# Antibody substitutions against a DUF977 family protein

The target was a DUF977 family protein from Pseudomonadota.

Target sequence: MPQAYYLALRQTQGSIRTETPDWQPWLIFFLRALAEQVRRLNRKVEREKLVLAALSQLSLQIVEFAREHGRITMGEAIRLTGGSRNTLKQHFRVLVEQGHLSRHGSGRGAWYEMR

Starting antibody Fv, numbered sequentially along each chain: VH: EVQLQQSGPELVKPGASVKMSCKASGYTLSDGLLHWVKQKPGQGLEWIGYIDTSDGQIKYNEKFKGKATLTSDKSSSTAYMELSSLTSEDSAVYYCARNDRGFYWGQGTLVTVSA VL: DIVMTQSPATLSVTPGDRVSLSCRASQSIFYYLHWYRQKSHESPRLLIKYISTLASGIPSRFSGSGSGSDFTLSINSVEPEDVGVYYCQNNLPAPVTFGSGTKLEIK

Co-folded model of the target and the binder:
Amino acid sequence: MPQAYYLALRQTQGSIRTETPDWQPWLIFFLRALAEQVRRLNRKVEREKLVLAALSQLSLQIVEFAREHGRITMGEAIRLTGGSRNTLKQHFRVLVEQGHLSRHGSGRGAWYEMR
Amino acid sequence: EVQLQQSGPELVKPGASVKMSCKASGYTLSDGLLHWVKQKPGQGLEWIGYIDTSDGQIKYNEKFKGKATLTSDKSSSTAYMELSSLTSEDSAVYYCARNDRGFYWGQGTLVTVSA
Amino acid sequence: DIVMTQSPATLSVTPGDRVSLSCRASQSIFYYLHWYRQKSHESPRLLIKYISTLASGIPSRFSGSGSGSDFTLSINSVEPEDVGVYYCQNNLPAPVTFGSGTKLEIK
């Protein structure tokens, strides 16, 4: 009788102590997962603000196109921006060095992938 | 795994020139810029310049224009730096490094300039 | 050129201490900041990229924080293997600049 009473009391106290005792561990897990997703999103938003502040207008056009389409070629960049090949090569070099794009292929077959 | 293998130590006299190498394995040199960095004994890191082996573009730190000459050979995946008119101020370890969202360094080449 | 200023120049600690290393840029470098450790007679090794992201294989006792022009590398509990010189790096395109370094020693 005493052991069964203590077990029933602990189960009842756990149930009464939380308005939804069968759900409390699940709710805590869900709230932790949500909080982590909020932190991840906030880090992404803050990084986007820094990219906008760091990049020139031409570089931003290139990065936005690559973000939308996954990649960009020199030909697409010329059509997109109207910039000269030499000017755009400098922008691509900077974007690769800063880690925004990765360069693939060589010569006329070169293309840039969003990182 | 990508590694940069640099040429061995050099003991040279003042006024001479030295040419050192940096060979890549596990990637092509055209994936990004290859950087060169000087470190005098017991001192900090000083950027010399880069070479973009995809198109031969070179950028020097103004402090090293006329002192350092960067070249590369795509067929052997090897980059070179030549130091001219050596003085005791040129005694240092010279690193090559590739930038892939941070610098990945070769083991360094020790240059000792001694009369 | 963007000047990177590190402090302190030398830091002598006991294993288990928590330490913080400061790096300041002369103008904003946004989040383009990396940290390296150089052990005696070795090449620099990438520790932290983009202020706060640990490089592959780096123990979780290392962390980075800051923004814009004021950055900190922290070691939660220093181990004897952490002896070396720590450099911050401005990774805006050319010229690349490094801080003067912070030497970490064990008492």

All structures and binding effects here are model predictions, and none was measured experimentally.

1. Light-chain L92G ranked far lower than the starting design. Leu92, in CDR-L3, had only grazed target Gln98, yet with glycine there no reliable binding pose emerged. Glycine frees the backbone, so the leucine may have mattered more for loop shape than for direct contact.

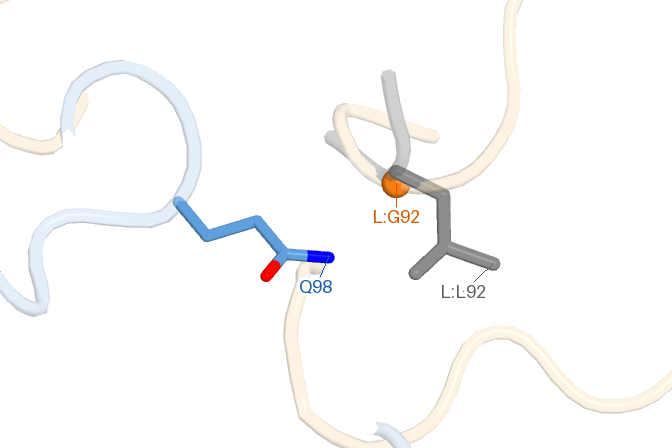
Light-chain L92G is overlaid on the earlier pose near target Gln98, with the old side chain gray, the new residue orange and the target blue. Only one of the repeated predictions is pictured each time, with dashes for its possible hydrogen bonds; the discussion ignores those that don't recur across predictions.

2. Light-chain P93L made predicted binding much weaker. Pro93, also in CDR-L3, had rested against Val94 and Gln98 on a target helix, whereas the leucine variant could not be docked with confidence. Leucine is hydrophobic too, so proline's compact, rigid ring was probably what suited this spot.

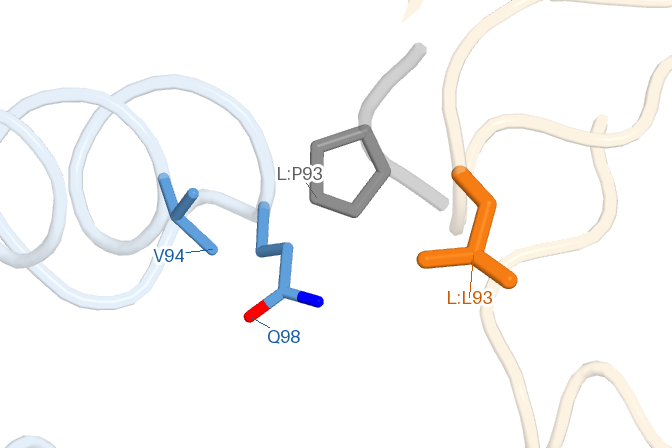
Light-chain P93L is overlaid on the earlier pose beside target Val94 and Gln98.

3. Heavy-chain Q57Y together with light-chain P93L ranked far lower. Gln57, in CDR-H2, had lain against target Arg93, but no dependable pose remained to show what tyrosine did there. Since P93L alone had been similarly damaging, this variant said little about Q57Y.

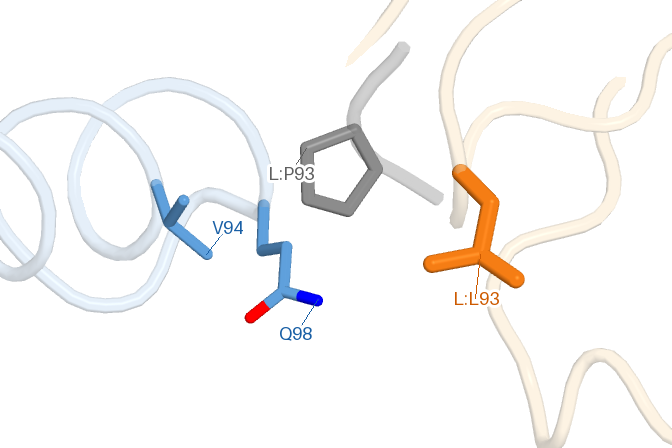
Light-chain P93L is superimposed on the earlier pose near target Val94 and Gln98.

4. With light-chain Y31E, predicted binding was much weaker. Tyr31, in CDR-L1, had made only glancing contact with target Leu50 and His100, and the glutamate variant had no convincing pose. Trading an aromatic ring for a charge beside a leucine may have been unfavorable.

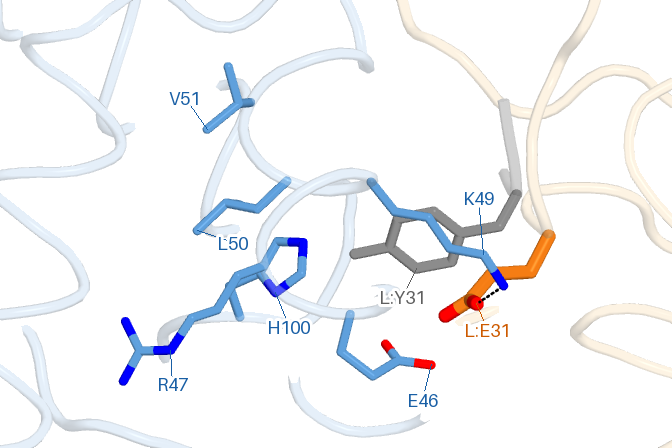
Light-chain Y31E is shown with nearby target residues, including Leu50, Val51 and His100.

5. Heavy-chain Q57Y combined with light-chain F30Y ranked higher, and both were carried forward in the current lead. Heavy-chain Tyr57 kept the contact with target Arg93 and also reached Gln90. Light-chain Tyr30, in CDR-L1, still covered target Ala53 and Ala54 while adding a hydrogen bond to the Ala53 backbone. These gains apparently outweighed a lost salt bridge between heavy-chain Asp55 and target Lys89, although neither substitution could be credited separately.

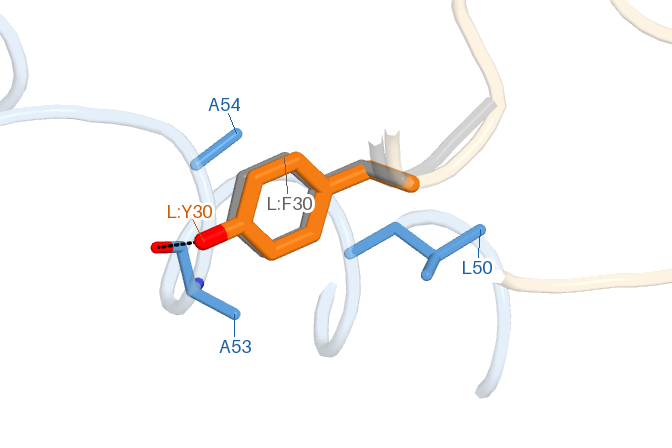
Light-chain F30Y is shown beside target Leu50, Ala53 and Ala54.

6. Light-chain L92G, now made in the current lead, ranked far lower. This time a pose was obtained, with glycine brushing target Gln98 much as leucine had. The contacts did not explain the drop, leaving loop flexibility a plausible cause.

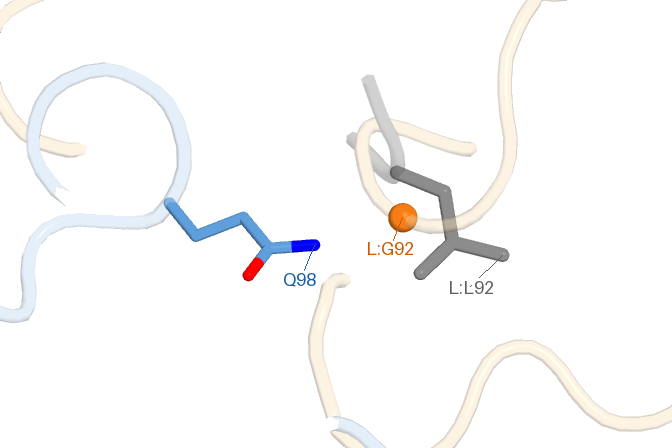
Light-chain L92G is shown next to target Gln98.

7. Heavy-chain D31Y gave much weaker predicted binding. Asp31, in CDR-H1, had skimmed target Val96 and Arg103, whereas tyrosine found no lasting contact. The antibody shifted, and packing was lost between heavy-chain Ser54 and target Arg103 and between light-chain Tyr31 and target Leu50. A bulky ring seemed a poor replacement for a small acid near the arginine.

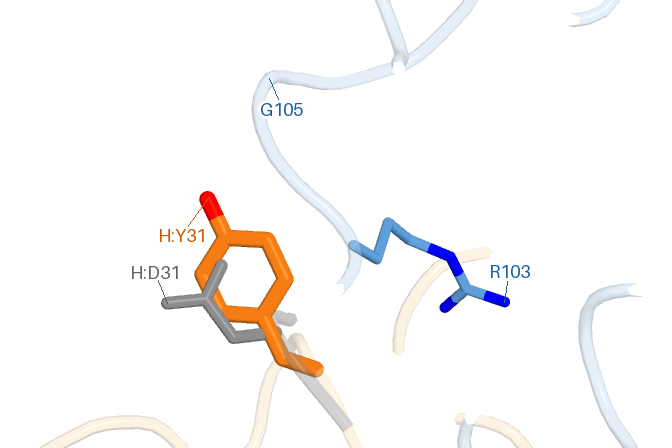
Heavy-chain D31Y is shown with target Arg103 and Gly105.

8. Light-chain Y32N ranked far below the current lead. Tyr32, in CDR-L1, had nestled against target Ala54, Gln98 and His100 and hydrogen-bonded to the histidine. With asparagine, no trustworthy pose was found. Its amide can form hydrogen bonds, but presumably lacked the reach and surface to bridge these residues.

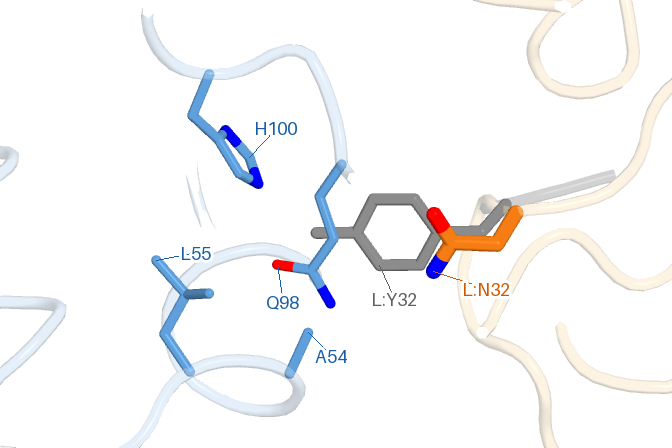
Light-chain Y32N is overlaid on the earlier pose among target Ala54, Leu55, Gln98 and His100.

9. Predicted binding was much weaker with heavy-chain D52Y. Asp52, in CDR-H2, had lain against target Arg93 and formed salt bridges with both Arg93 and Arg103. Tyrosine removed the charge and added bulk, and either change could have explained why the pose became uncertain.

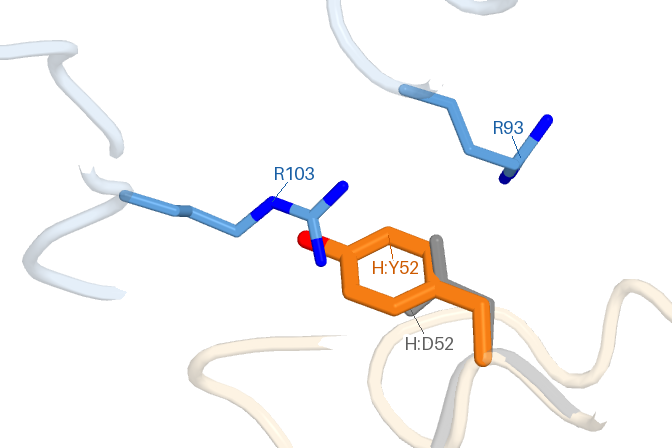
Heavy-chain D52Y is overlaid on the earlier pose with target Arg93 and Arg103.

10. Heavy-chain D52N also ranked far lower, again without a reliable pose. Asparagine is nearly the size of aspartate but cannot form salt bridges. This pointed to the negative charge as what the two target arginines needed.

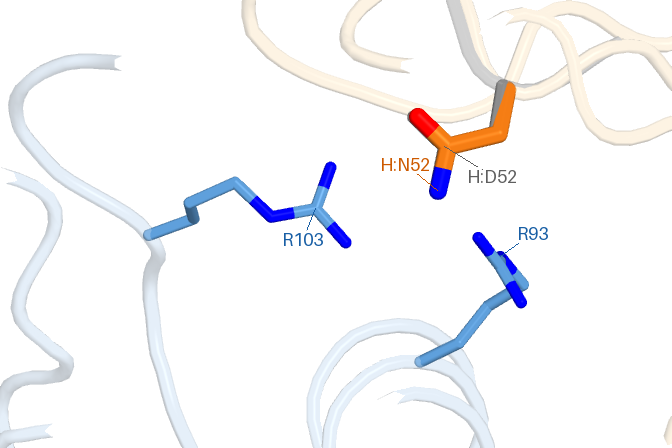
Heavy-chain D52N is superimposed on the earlier pose with target Arg93 and Arg103.

11. Light-chain L92Y made predicted binding weaker. Like leucine, tyrosine only grazed target Gln98, and it also brushed Ala54, while heavy-chain Asn99 in CDR-H3 lost its packing against target Glu97. With both smaller and larger residues ranking lower, leucine appeared to be a better structural fit for the loop.

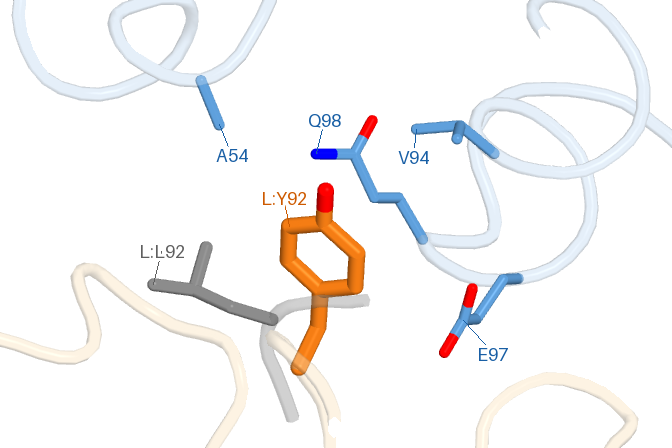
Light-chain L92Y is shown with target Ala54, Val94, Glu97 and Gln98.

12. Light-chain V96T ranked higher and was kept in the current lead. Neither valine nor threonine at this CDR-L3 position made persistent contact with the target, so the contacts offered no explanation. Threonine keeps valine's branched shape but has a hydroxyl, which might have acted within the antibody.

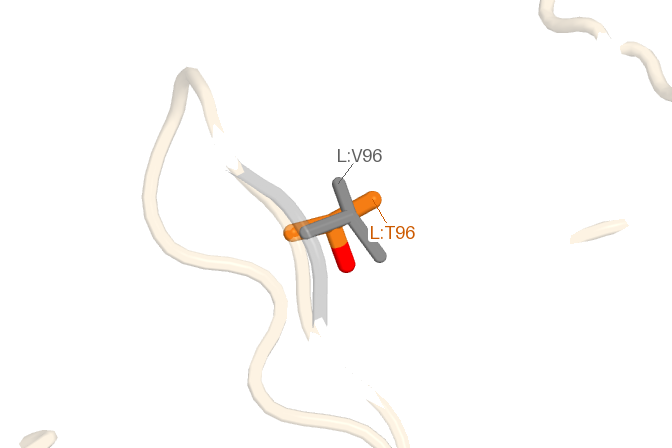
Light-chain V96T is shown with no target residue close enough to draw.

13. Light-chain P93L, made in this updated lead, ranked lower. Leucine failed to keep proline's hold on target Val94 and Gln98, and the antibody moved. Light-chain Tyr30 and Tyr31 came away from target Leu50, and light-chain Tyr32 from Ala54, suggesting that the proline helped position the whole light chain.

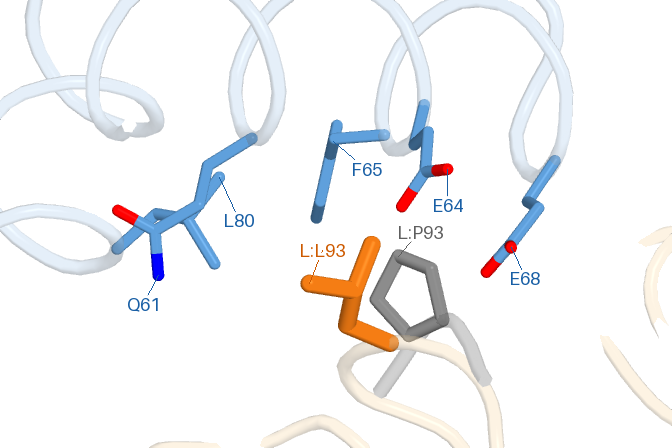
Light-chain P93L is shown with the old binder overlaid on the new pose, near target Gln61, Glu64, Phe65, Glu68 and Leu80.

14. Heavy-chain D31F paired with light-chain Y30F gave much weaker predicted binding. Heavy-chain Asp31 had lightly touched target Val96 and Arg103, while light-chain Tyr30 had covered target Leu50, Ala53 and Ala54, and the variant had no dependable pose. Y30F removed the hydroxyl available to bond with the Ala53 backbone, and D31F echoed the earlier aromatic substitution at that position. Their effects could not be separated.

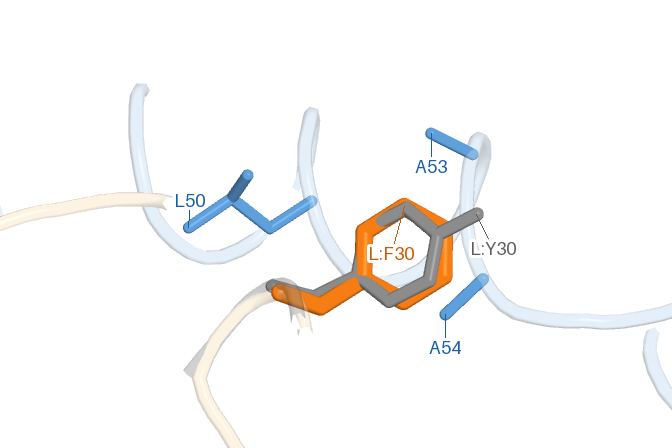
Light-chain Y30F is overlaid on the earlier pose beside target Leu50, Ala53 and Ala54.

15. Heavy-chain S54W with heavy-chain R101N ranked far lower. In CDR-H2, tryptophan lay against target Arg103 and Ala110 but lacked serine's hydrogen bond to Arg103. In CDR-H3, asparagine relieved a like-charge approach to target Arg115, yet gave up arginine's packing there and its hydrogen bond to the target Gly99 backbone. Light-chain Tyr30 and Tyr32 also lost packing against target Leu50 and His100, respectively. Either substitution, or both, could have been responsible.

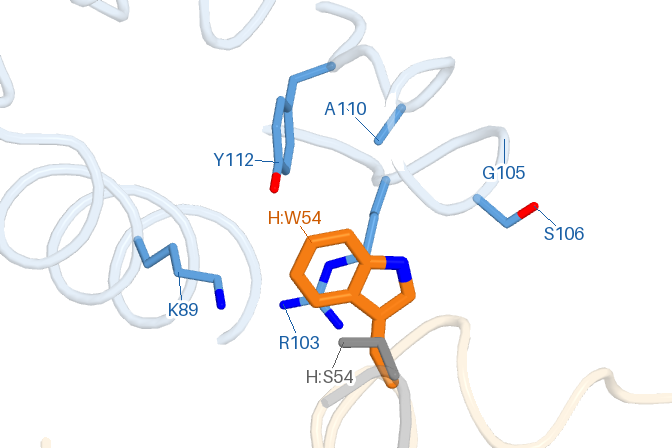
Heavy-chain S54W is shown with nearby target residues, including Arg103, Ala110 and Tyr112.

16. Heavy-chain G32N made predicted binding stronger and joined the current lead. This CDR-H1 position exchanged a faint contact with target Arg103 for one with Val96, while heavy-chain Asn99 lost its hydrogen bond to the target Glu97 backbone. Those changes did not account for the gain, though replacing glycine may have steadied the loop.

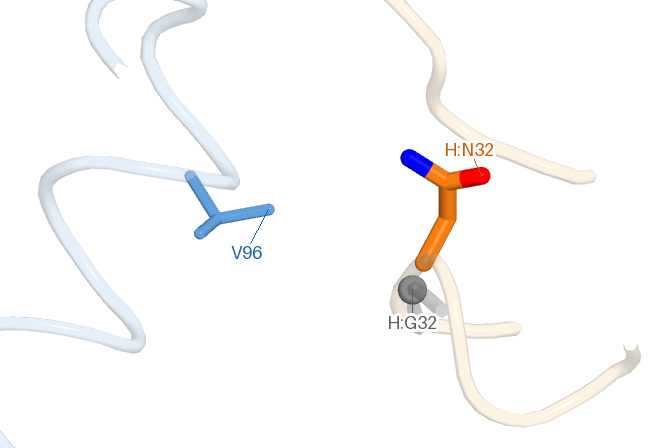
Heavy-chain G32N is shown near target Val96.

17. Light-chain P93L ranked far lower in this background. Proline had still been seated against target Val94 and Gln98, and leucine left the complex without a convincing pose. The substitutions accumulated elsewhere had apparently not removed the need for the ring.

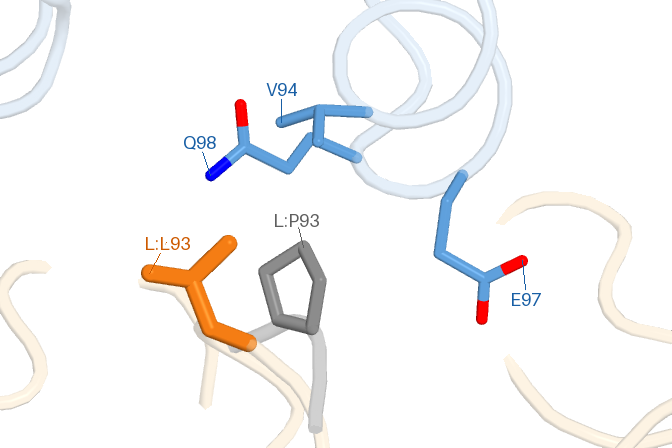
Light-chain P93L is overlaid on the earlier pose with target Val94, Glu97 and Gln98.

18. With light-chain L92G, predicted binding was once more much weaker. Leucine's contact with target Gln98 had remained marginal, yet the glycine variant could not be placed reliably, consistent with a supporting role for leucine in CDR-L3.

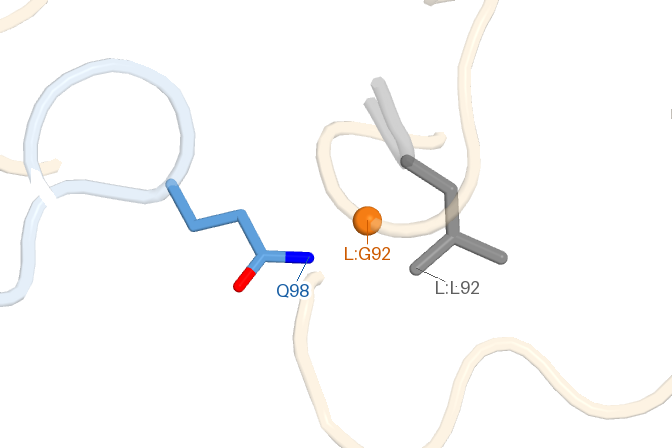
Light-chain L92G is shown beside target Gln98.

The best design overall was variant 16, carrying heavy-chain G32N and Q57Y and light-chain F30Y and V96T. It ranked far higher than the starting design, and its predicted interface was moderately confident.

Final sequence: VH: EVQLQQSGPELVKPGASVKMSCKASGYTLSDNLLHWVKQKPGQGLEWIGYIDTSDGYIKYNEKFKGKATLTSDKSSSTAYMELSSLTSEDSAVYYCARNDRGFYWGQGTLVTVSA VL: DIVMTQSPATLSVTPGDRVSLSCRASQSIYYYLHWYRQKSHESPRLLIKYISTLASGIPSRFSGSGSGSDFTLSINSVEPEDVGVYYCQNNLPAPTTFGSGTKLEIK

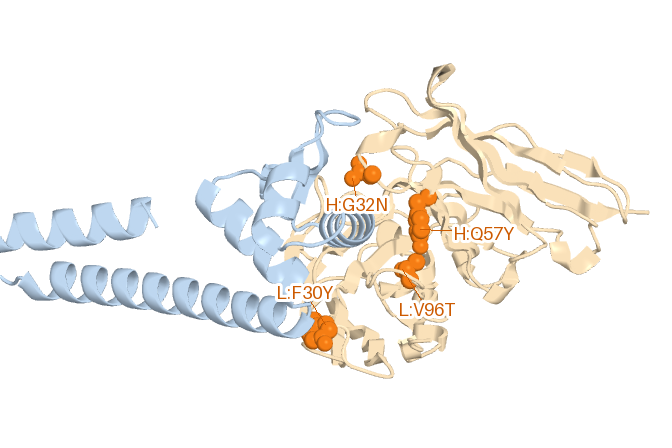
The whole final complex is shown with the target pale blue, the binder pale orange and side chains that differ from the start as orange spheres.

On the heavy-chain side, the predictions favored a small acid at position 52, pairing with target Arg93 and Arg103. Around it, heavy-chain Asp55, Tyr50 and Tyr57 engaged Arg93, and Ser54 hydrogen-bonded to Arg103. Heavy-chain His35 and Asn99 bonded to target Glu97, and Asp100 paired with target Arg115, although these three were never varied.

On the light-chain side, the predictions favored tyrosines at positions 30 to 32, covering the target surface around Leu50, Ala53, Ala54 and His100, and a compact proline at 93 against target Val94 and Gln98. Residues with little direct contact also counted, with leucine preferred at light-chain 92, threonine at light-chain 96 and asparagine at heavy-chain 32.

The changes to avoid, by these predictions, were neutralizing heavy-chain Asp52, putting an aromatic ring at heavy-chain 31, replacing light-chain Tyr31 or Tyr32 with a smaller acid or amide, and disturbing the Leu92 and Pro93 pair in CDR-L3.